The binder covers a patch of a DUF3887 domain-containing protein from an unclassified Rhodanobacter, made up of a run of beta strands and the helices beside them. It is a 63-residue minibinder that meets this surface with its first and third helices and a loop near its C-terminus. All structures and binding changes here are computed, not measured in the lab.

Target sequence: MSSKLLDDLDHGQYAAAGADFDTKMKVLTPERLQSFWEKLPERWGALGARDNARLVQKDGNDIVVTPLHFGDKVANAVVVCTPAGQISGFHVFLQP

Starting binder: LSPETREVVDFYVYIQRLLAKSGGKLTPEVRRKIRRGLRRMSPRAREIFLEGQENSPEPPLPL

This is the structural model for those sequences.
Amino acid sequence: MSSKLLDDLDHGQYAAAGADFDTKMKVLTPERLQSFWEKLPERWGALGARDNARLVQKDGNDIVVTPLHFGDKVANAVVVCTPAGQISGFHVFLQP
Amino acid sequence: LSPETREVVDFYVYIQRLLAKSGGKLTPEVRRKIRRGLRRMSPRAREIFLEGQENSPEPPLPL
Repeated sequence: MSSKLLDDLDHGQYAAAGADFDTKMKVLTPERLQSFWEKLPERWGALGARDNARLVQKDGNDIVVTPLHFGDKVANAVVVCTPAGQISGFHVFLQP
Repeated sequence: LSPETREVVDFYVYIQRLLAKSGGKLTPEVRRKIRRGLRRMSPRAREIFLEGQENSPEPPLPL
């Protein structure tokens, strides 16, 4: 689920990226995802390697944390997946 | 996960729970709880969270 979201964003498939969003997440239209995703390499560097994801289970959710390399910076992409198989959260923030 | 990253992840999960209870509304009570949670975070985790809010794909929280 989380790898599909990131793969779709990497391939410019912004409508497909939101296919598994829950109702509240649908505010992230394909246009908003595109604007967000394309701004990251402008700010941090060209998107490069993706490190192995780590799974954290909390409060019945699967939380998948994937380190993404943008040039010499590393950011955590966090995808929160519900038991119903929907994405209920998507966040990206720099590692210190 | 680093301790700071774990704090940020846990805080996002906490916010998600608050919003689920409020029907997705950022009520004054929910905002107050979020601000309190930020004050209780370690300084580094708080910095990471706030920077992430600036770059968030979701609408920014009005804190």

Each design mutates the running best, initially the starting binder, and is compared with it.

## Design 1: V9->A + Q16->M

With V9->A + Q16->M in the first helix, the binder is predicted to bind more weakly. Before, V9 rests on the target's I63 and V78, and Q16 hydrogen bonds to its S88. The mutant cannot be placed reliably, so its contacts are unknown, and either mutation could be responsible.

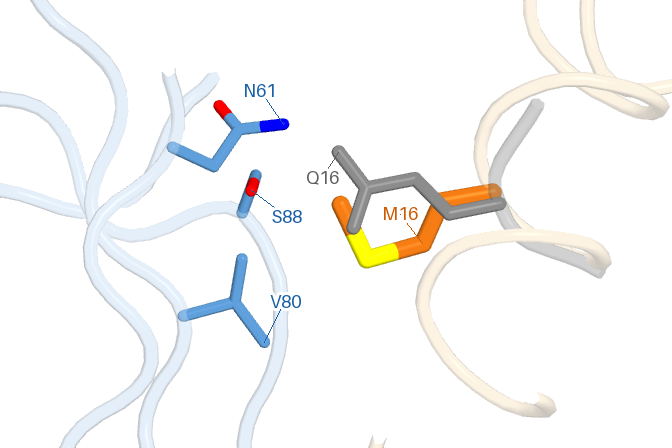
Q16->M near target N61, V80 and S88, with the old side chain in gray, the new one in orange and target residues in blue. These views use one predicted model apiece and draw its polar contacts as dashes; the discussion ignores those that don't recur across predictions.

## Design 2: N55->H

The loop mutation N55->H leaves predicted binding about the same. Like asparagine, histidine hydrogen bonds to the target's R43 and lies against its W44. Added packing on R43 brings no clear benefit, and N55 stays.

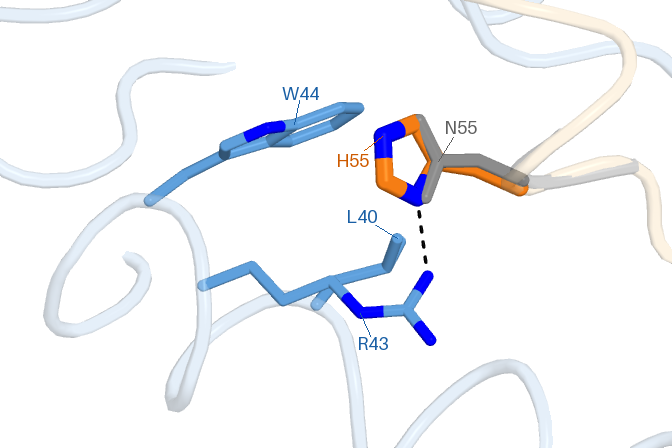
N55->H with target L40, R43 and W44.

## Design 3: R44->F + E58->Y

Together, R44->F + E58->Y make little difference to predicted binding. In the third helix, F44 touches the target's P96, as arginine does. In the loop, E58 reaches only target L28, whereas Y58 also meets M25, F90 and H91 and hydrogen bonds to the F90 backbone. The mutations may both be neutral or may offset each other. Neither is kept here.

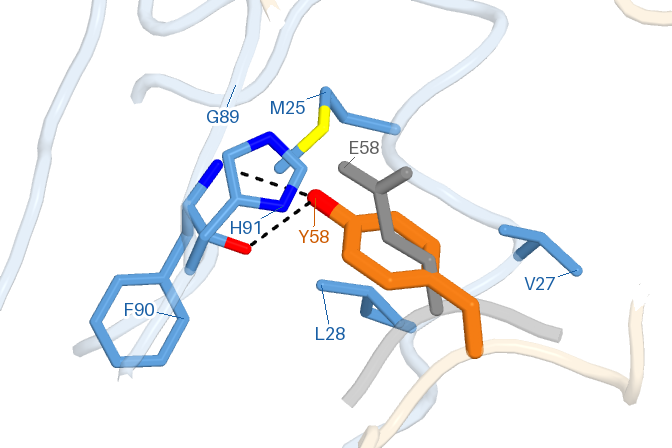
E58->Y with target M25, V27, L28, G89, F90 and H91.

## Design 4: N55->Y

N55->Y is predicted to bind about as tightly as the running best. The ring lies against the target's R43 and W44 but gives up the hydrogen bond to R43. Elsewhere, binder Y12 gains contacts with target G89 and F90, while T5, V9 and V13 lose packing. The changes may balance out, and the starting binder remains the running best.

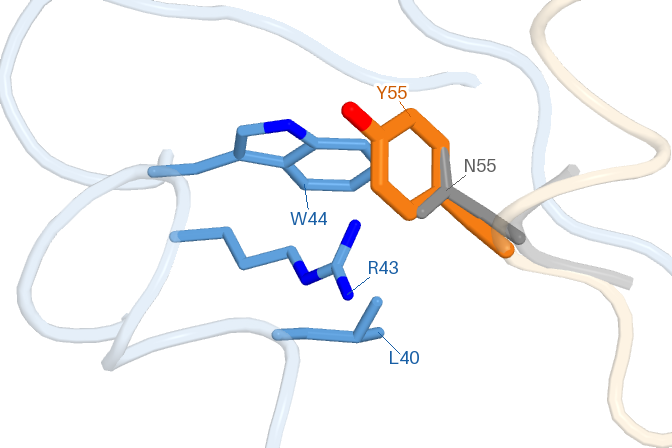
N55->Y with target L40, R43 and W44.

## Design 5: E58->Y

On its own, E58->Y is predicted to bind far more tightly. Tyrosine again extends from the target's L28 to M25, F90 and H91, and hydrogen bonds to the F90 backbone. A ring with a polar tip probably suits this largely nonpolar site better than a charged glutamate. Binder E51 also gains a salt bridge with target R43.

This becomes the running best, and suggests that R44->F masked the benefit in design 3.

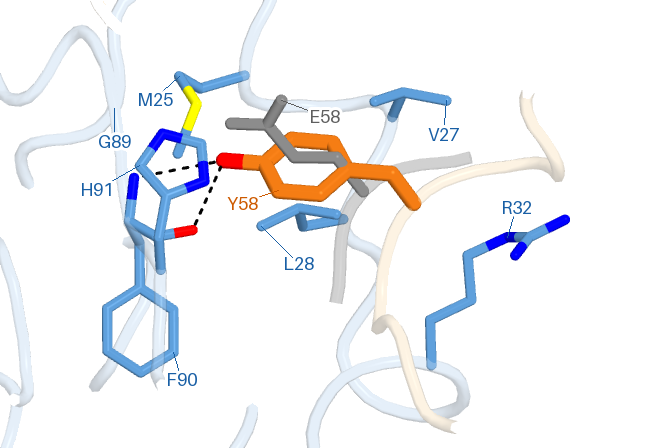
E58->Y with target M25, V27, L28, R32, G89, F90 and H91.

## Design 6: P57->V

The binder carrying P57->V is predicted to bind more weakly. Valine preserves the packing on target L28 and F36, but the backbone hydrogen bond to R32 disappears. Proline restricts the backbone and may hold this loop in a useful shape, so similar greasiness is apparently not enough.

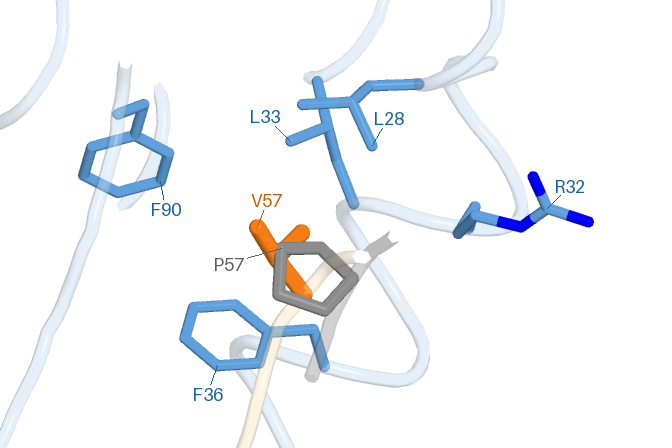
P57->V with target L28, R32, L33, F36 and F90.

## Design 7: Y12->F

Y12->F, in the first helix, is predicted to bind far more weakly. Both rings sit against the target's H91 and F93, so the contacts do not explain the drop. The only chemical difference is the hydroxyl, which seems to matter even though it has no evident target partner in the running best.

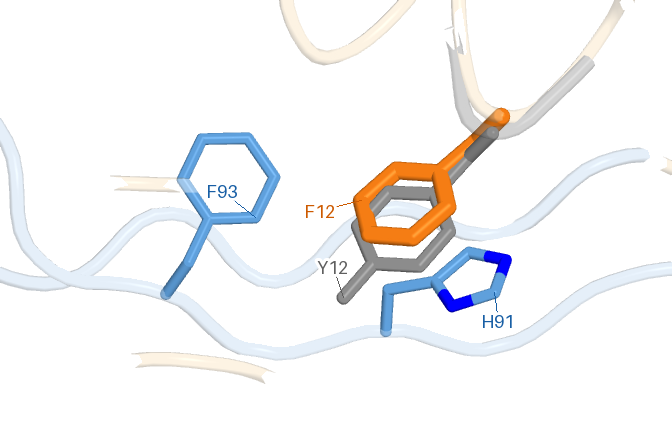
Y12->F with target H91 and F93.

## Design 8: Y12->L + E51->G

With Y12->L + E51->G, the binder is predicted to bind much more weakly. L12 still touches target H91 and F93. In the third helix, E51 makes a salt bridge and a backbone hydrogen bond with target R43 and a hydrogen bond with W44, while G51 holds no lasting contact. Losing these polar links is plausibly costly, but replacing Y12 could account for the drop too.

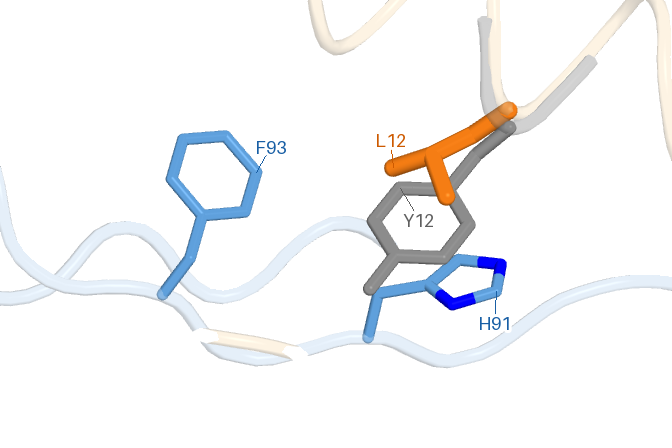
Y12->L with target H91 and F93.

## Design 9: E4->M + T5->G

The first-helix pair E4->M + T5->G is predicted to bind far more weakly. M4 keeps glutamate's contact with target P96. T5 hydrogen bonds to target N76 and leans on F93, whereas G5 only grazes F93 and P96. Glycine also tends to destabilize helices, making it the likelier cause, though neither mutation is tested alone.

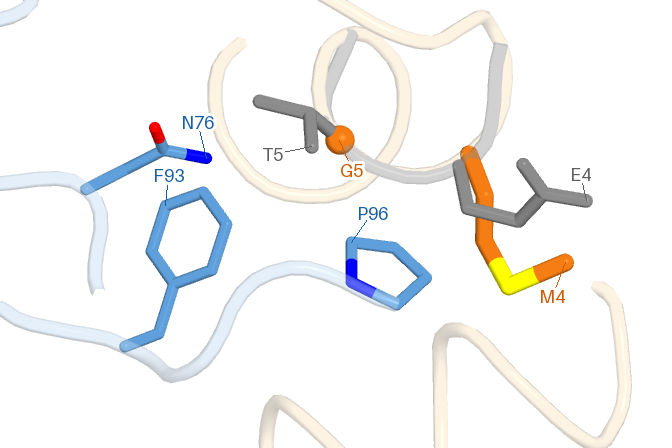
E4->M + T5->G with target N76, F93 and P96.

## Design 10: V13->M

V13->M, in the first helix, is predicted to bind much more tightly. Valine hardly reaches the target's K58, D59 and I63, while methionine settles against K58, I63 and V80. Its longer, flexible, nonpolar side chain appears to fill a gap over the strands. Although binder Y58 loses its packing on target F90, this becomes the running best, carrying Y58 and M13.

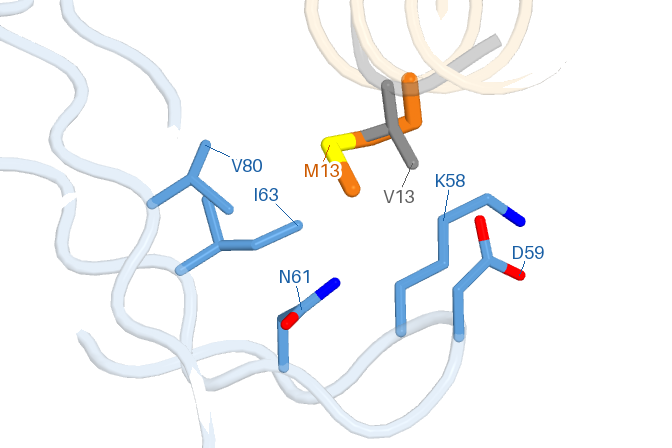
V13->M with target K58, D59, N61, I63 and V80.

## Design 11: N55->H

In this background, N55->H is predicted to bind more weakly. N55 now hydrogen bonds to the backbone of target F36 and nestles against F36, K39 and R43. Histidine contacts only R43. The same mutation is neutral in design 2, probably because asparagine has not yet found this fit there.

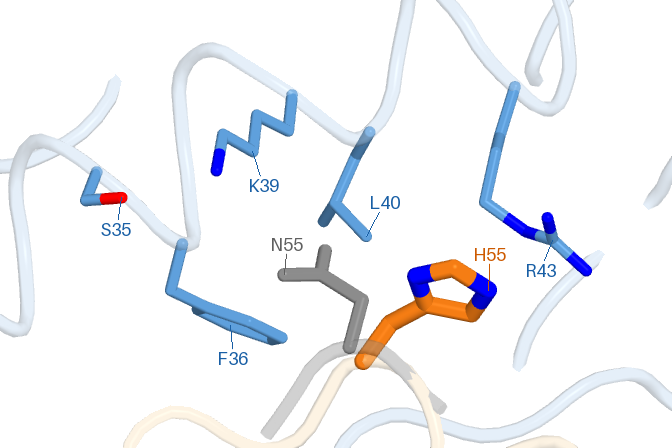
N55->H with target S35, F36, K39, L40 and R43.

## Design 12: Y58->V

After Y58->V, the binder is predicted to bind far more weakly. Valine keeps the contact with target L28 but loses M25, H91 and the hydrogen bond to the F90 backbone. Binder E51 also loses its salt bridge with target R43. A short nonpolar side chain seems unable to span this site.

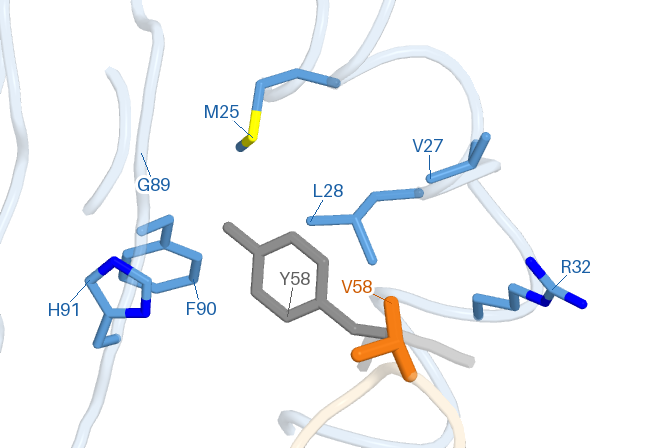
Y58->V with target M25, V27, L28, R32, G89, F90 and H91.

## Design 13: P59->Q

The loop mutation P59->Q is predicted to bind more weakly. Proline sits against target V27 and R32, whereas glutamine merely brushes R32. Binder N55 also loses its hold on target F36, suggesting that this proline helps position the loop as well as making contacts itself.

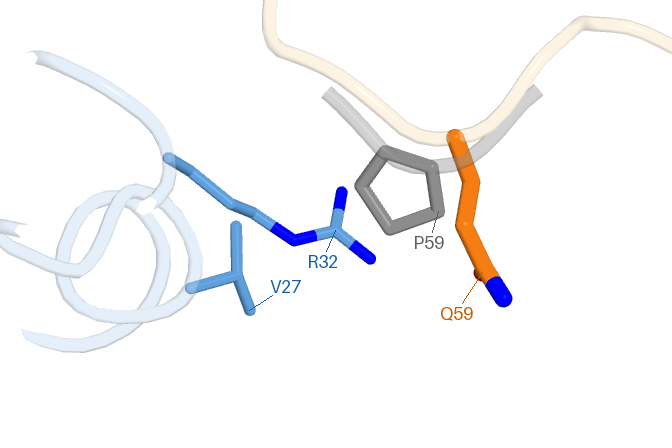
P59->Q with target V27 and R32.

## Design 14: P57->S + Y58->S

P57->S + Y58->S is predicted to bind much more weakly. S57 hydrogen bonds to the backbone of target V92, and S58 makes a backbone-to-backbone bond with F90. However, the pair's packing on target M25, L28, F36 and H91 is gone. Small polar residues apparently cannot replace that buried surface, although each mutation's share is unknown.

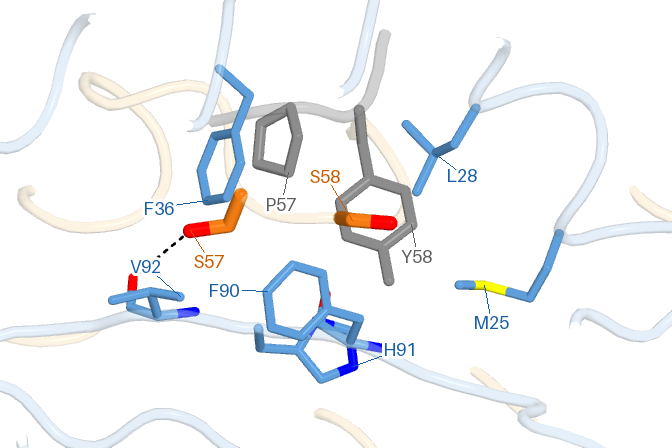
P57->S + Y58->S with target M25, L28, F36, F90, H91 and V92, the old binder laid onto the new pose.

## Design 15: R44->F

By itself, R44->F is predicted to bind more weakly. Either side chain touches target P96, while binder S2 loses its contact there and Y58 regains packing on target F90. These small shifts offer no clear explanation, but the result fits the idea that F44 holds design 3 back.

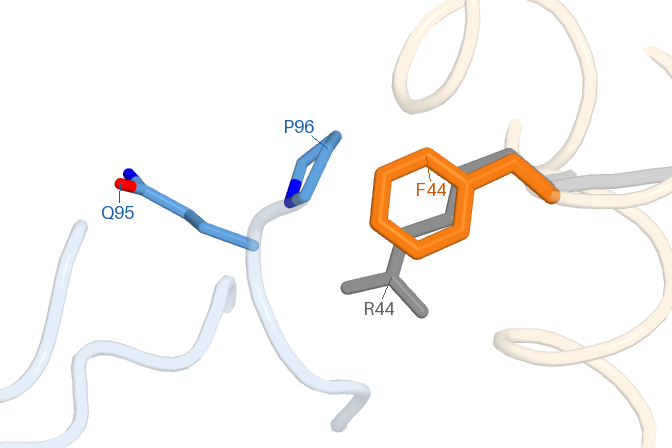
R44->F with target Q95 and P96.

## Design 16: Q16->T + G52->A

With Q16->T + G52->A, the binder is predicted to bind more tightly. Position 16 is marginal either way: glutamine skims target K24, V80 and S88, and threonine only K24. In the third helix, G52 scarcely meets target V92, while A52 rests on F93. The added methyl and alanine's helix preference could explain the gain, but neither mutation is isolated. Both join the running best.

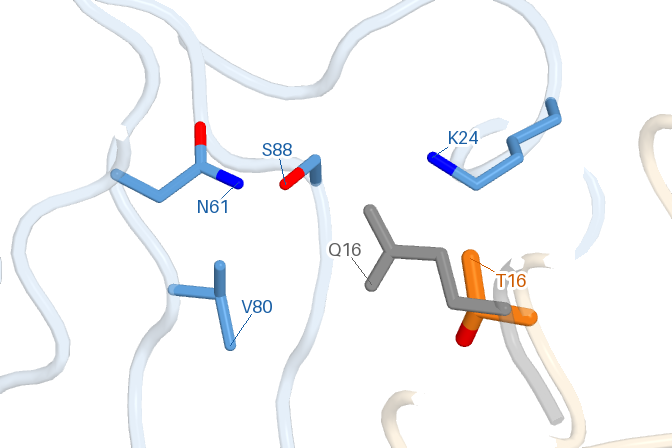
Q16->T with target K24, N61, V80 and S88.

## Design 17: Y58->L

Y58->L is predicted to bind far more weakly. Leucine lies against target V27 and L28, but loses M25, H91 and the hydrogen bonds to R32 and the F90 backbone. As with valine, nonpolar character alone appears insufficient without tyrosine's reach and hydroxyl.

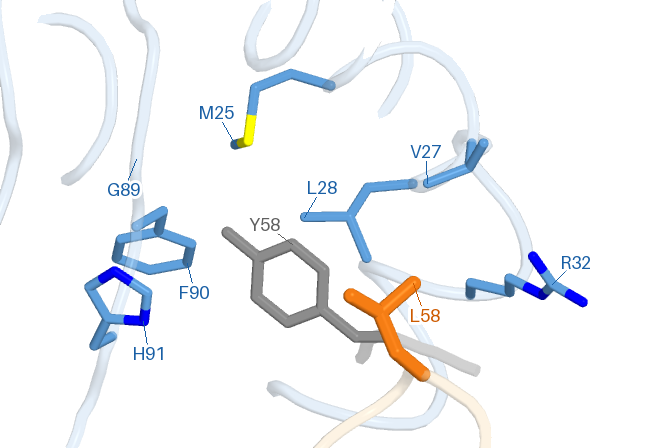
Y58->L with target M25, V27, L28, R32, G89, F90 and H91.

## Design 18: N55->F + S56->N

The loop pair N55->F + S56->N is predicted to bind much more weakly. F55 spreads over target F36, L40, R43 and W44 but cannot make asparagine's hydrogen bond to the F36 backbone. Position 56 only grazes F36 before and after. The lost bond is a plausible cause, echoing design 11, though N56 may contribute.

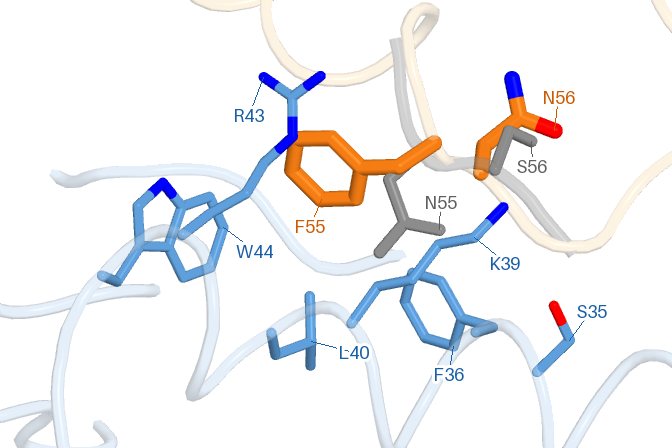
N55->F + S56->N with target S35, F36, K39, L40, R43 and W44.

## The resulting binder

Design 16 is the best overall, carrying V13->M + Q16->T + G52->A + E58->Y. Its interface is modelled with confidence, and it is predicted to bind far more tightly than the starting binder.

Final binder: LSPETREVVDFYMYITRLLAKSGGKLTPEVRRKIRRGLRRMSPRAREIFLEAQENSPYPPLPL

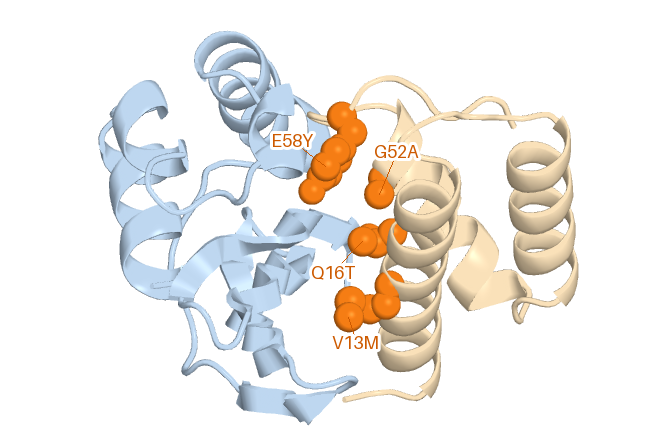
The whole final complex, with the target in pale blue, the binder in pale orange and side chains that differ from the start as orange spheres.

## What this target wants from a binder

The predictions most clearly favor tyrosine at binder position 58, spanning target M25, L28 and H91 and hydrogen bonding to the F90 backbone. They favor prolines on either side, at 57 and 59, and asparagine at 55 once it can reach the backbone of target F36.

Over the strands, they favor a long nonpolar side chain, methionine, at binder position 13 against target I63 and V80, and tyrosine at 12 against H91 and F93. Support for T5 bonding to target N76, V9 on I63 and V78, E51 pairing with R43, and A52 on F93 is less direct, since each is changed only alongside another position.

The predictions argue against shortening Y58, removing the hydroxyl of Y12, replacing the loop prolines or putting phenylalanine at binder position 44. Glycine at 5 or 51 is suspect, and rings at 55 bring no predicted gain. Added bulk seems to help where it fills a gap without giving up a well-placed hydrogen bond.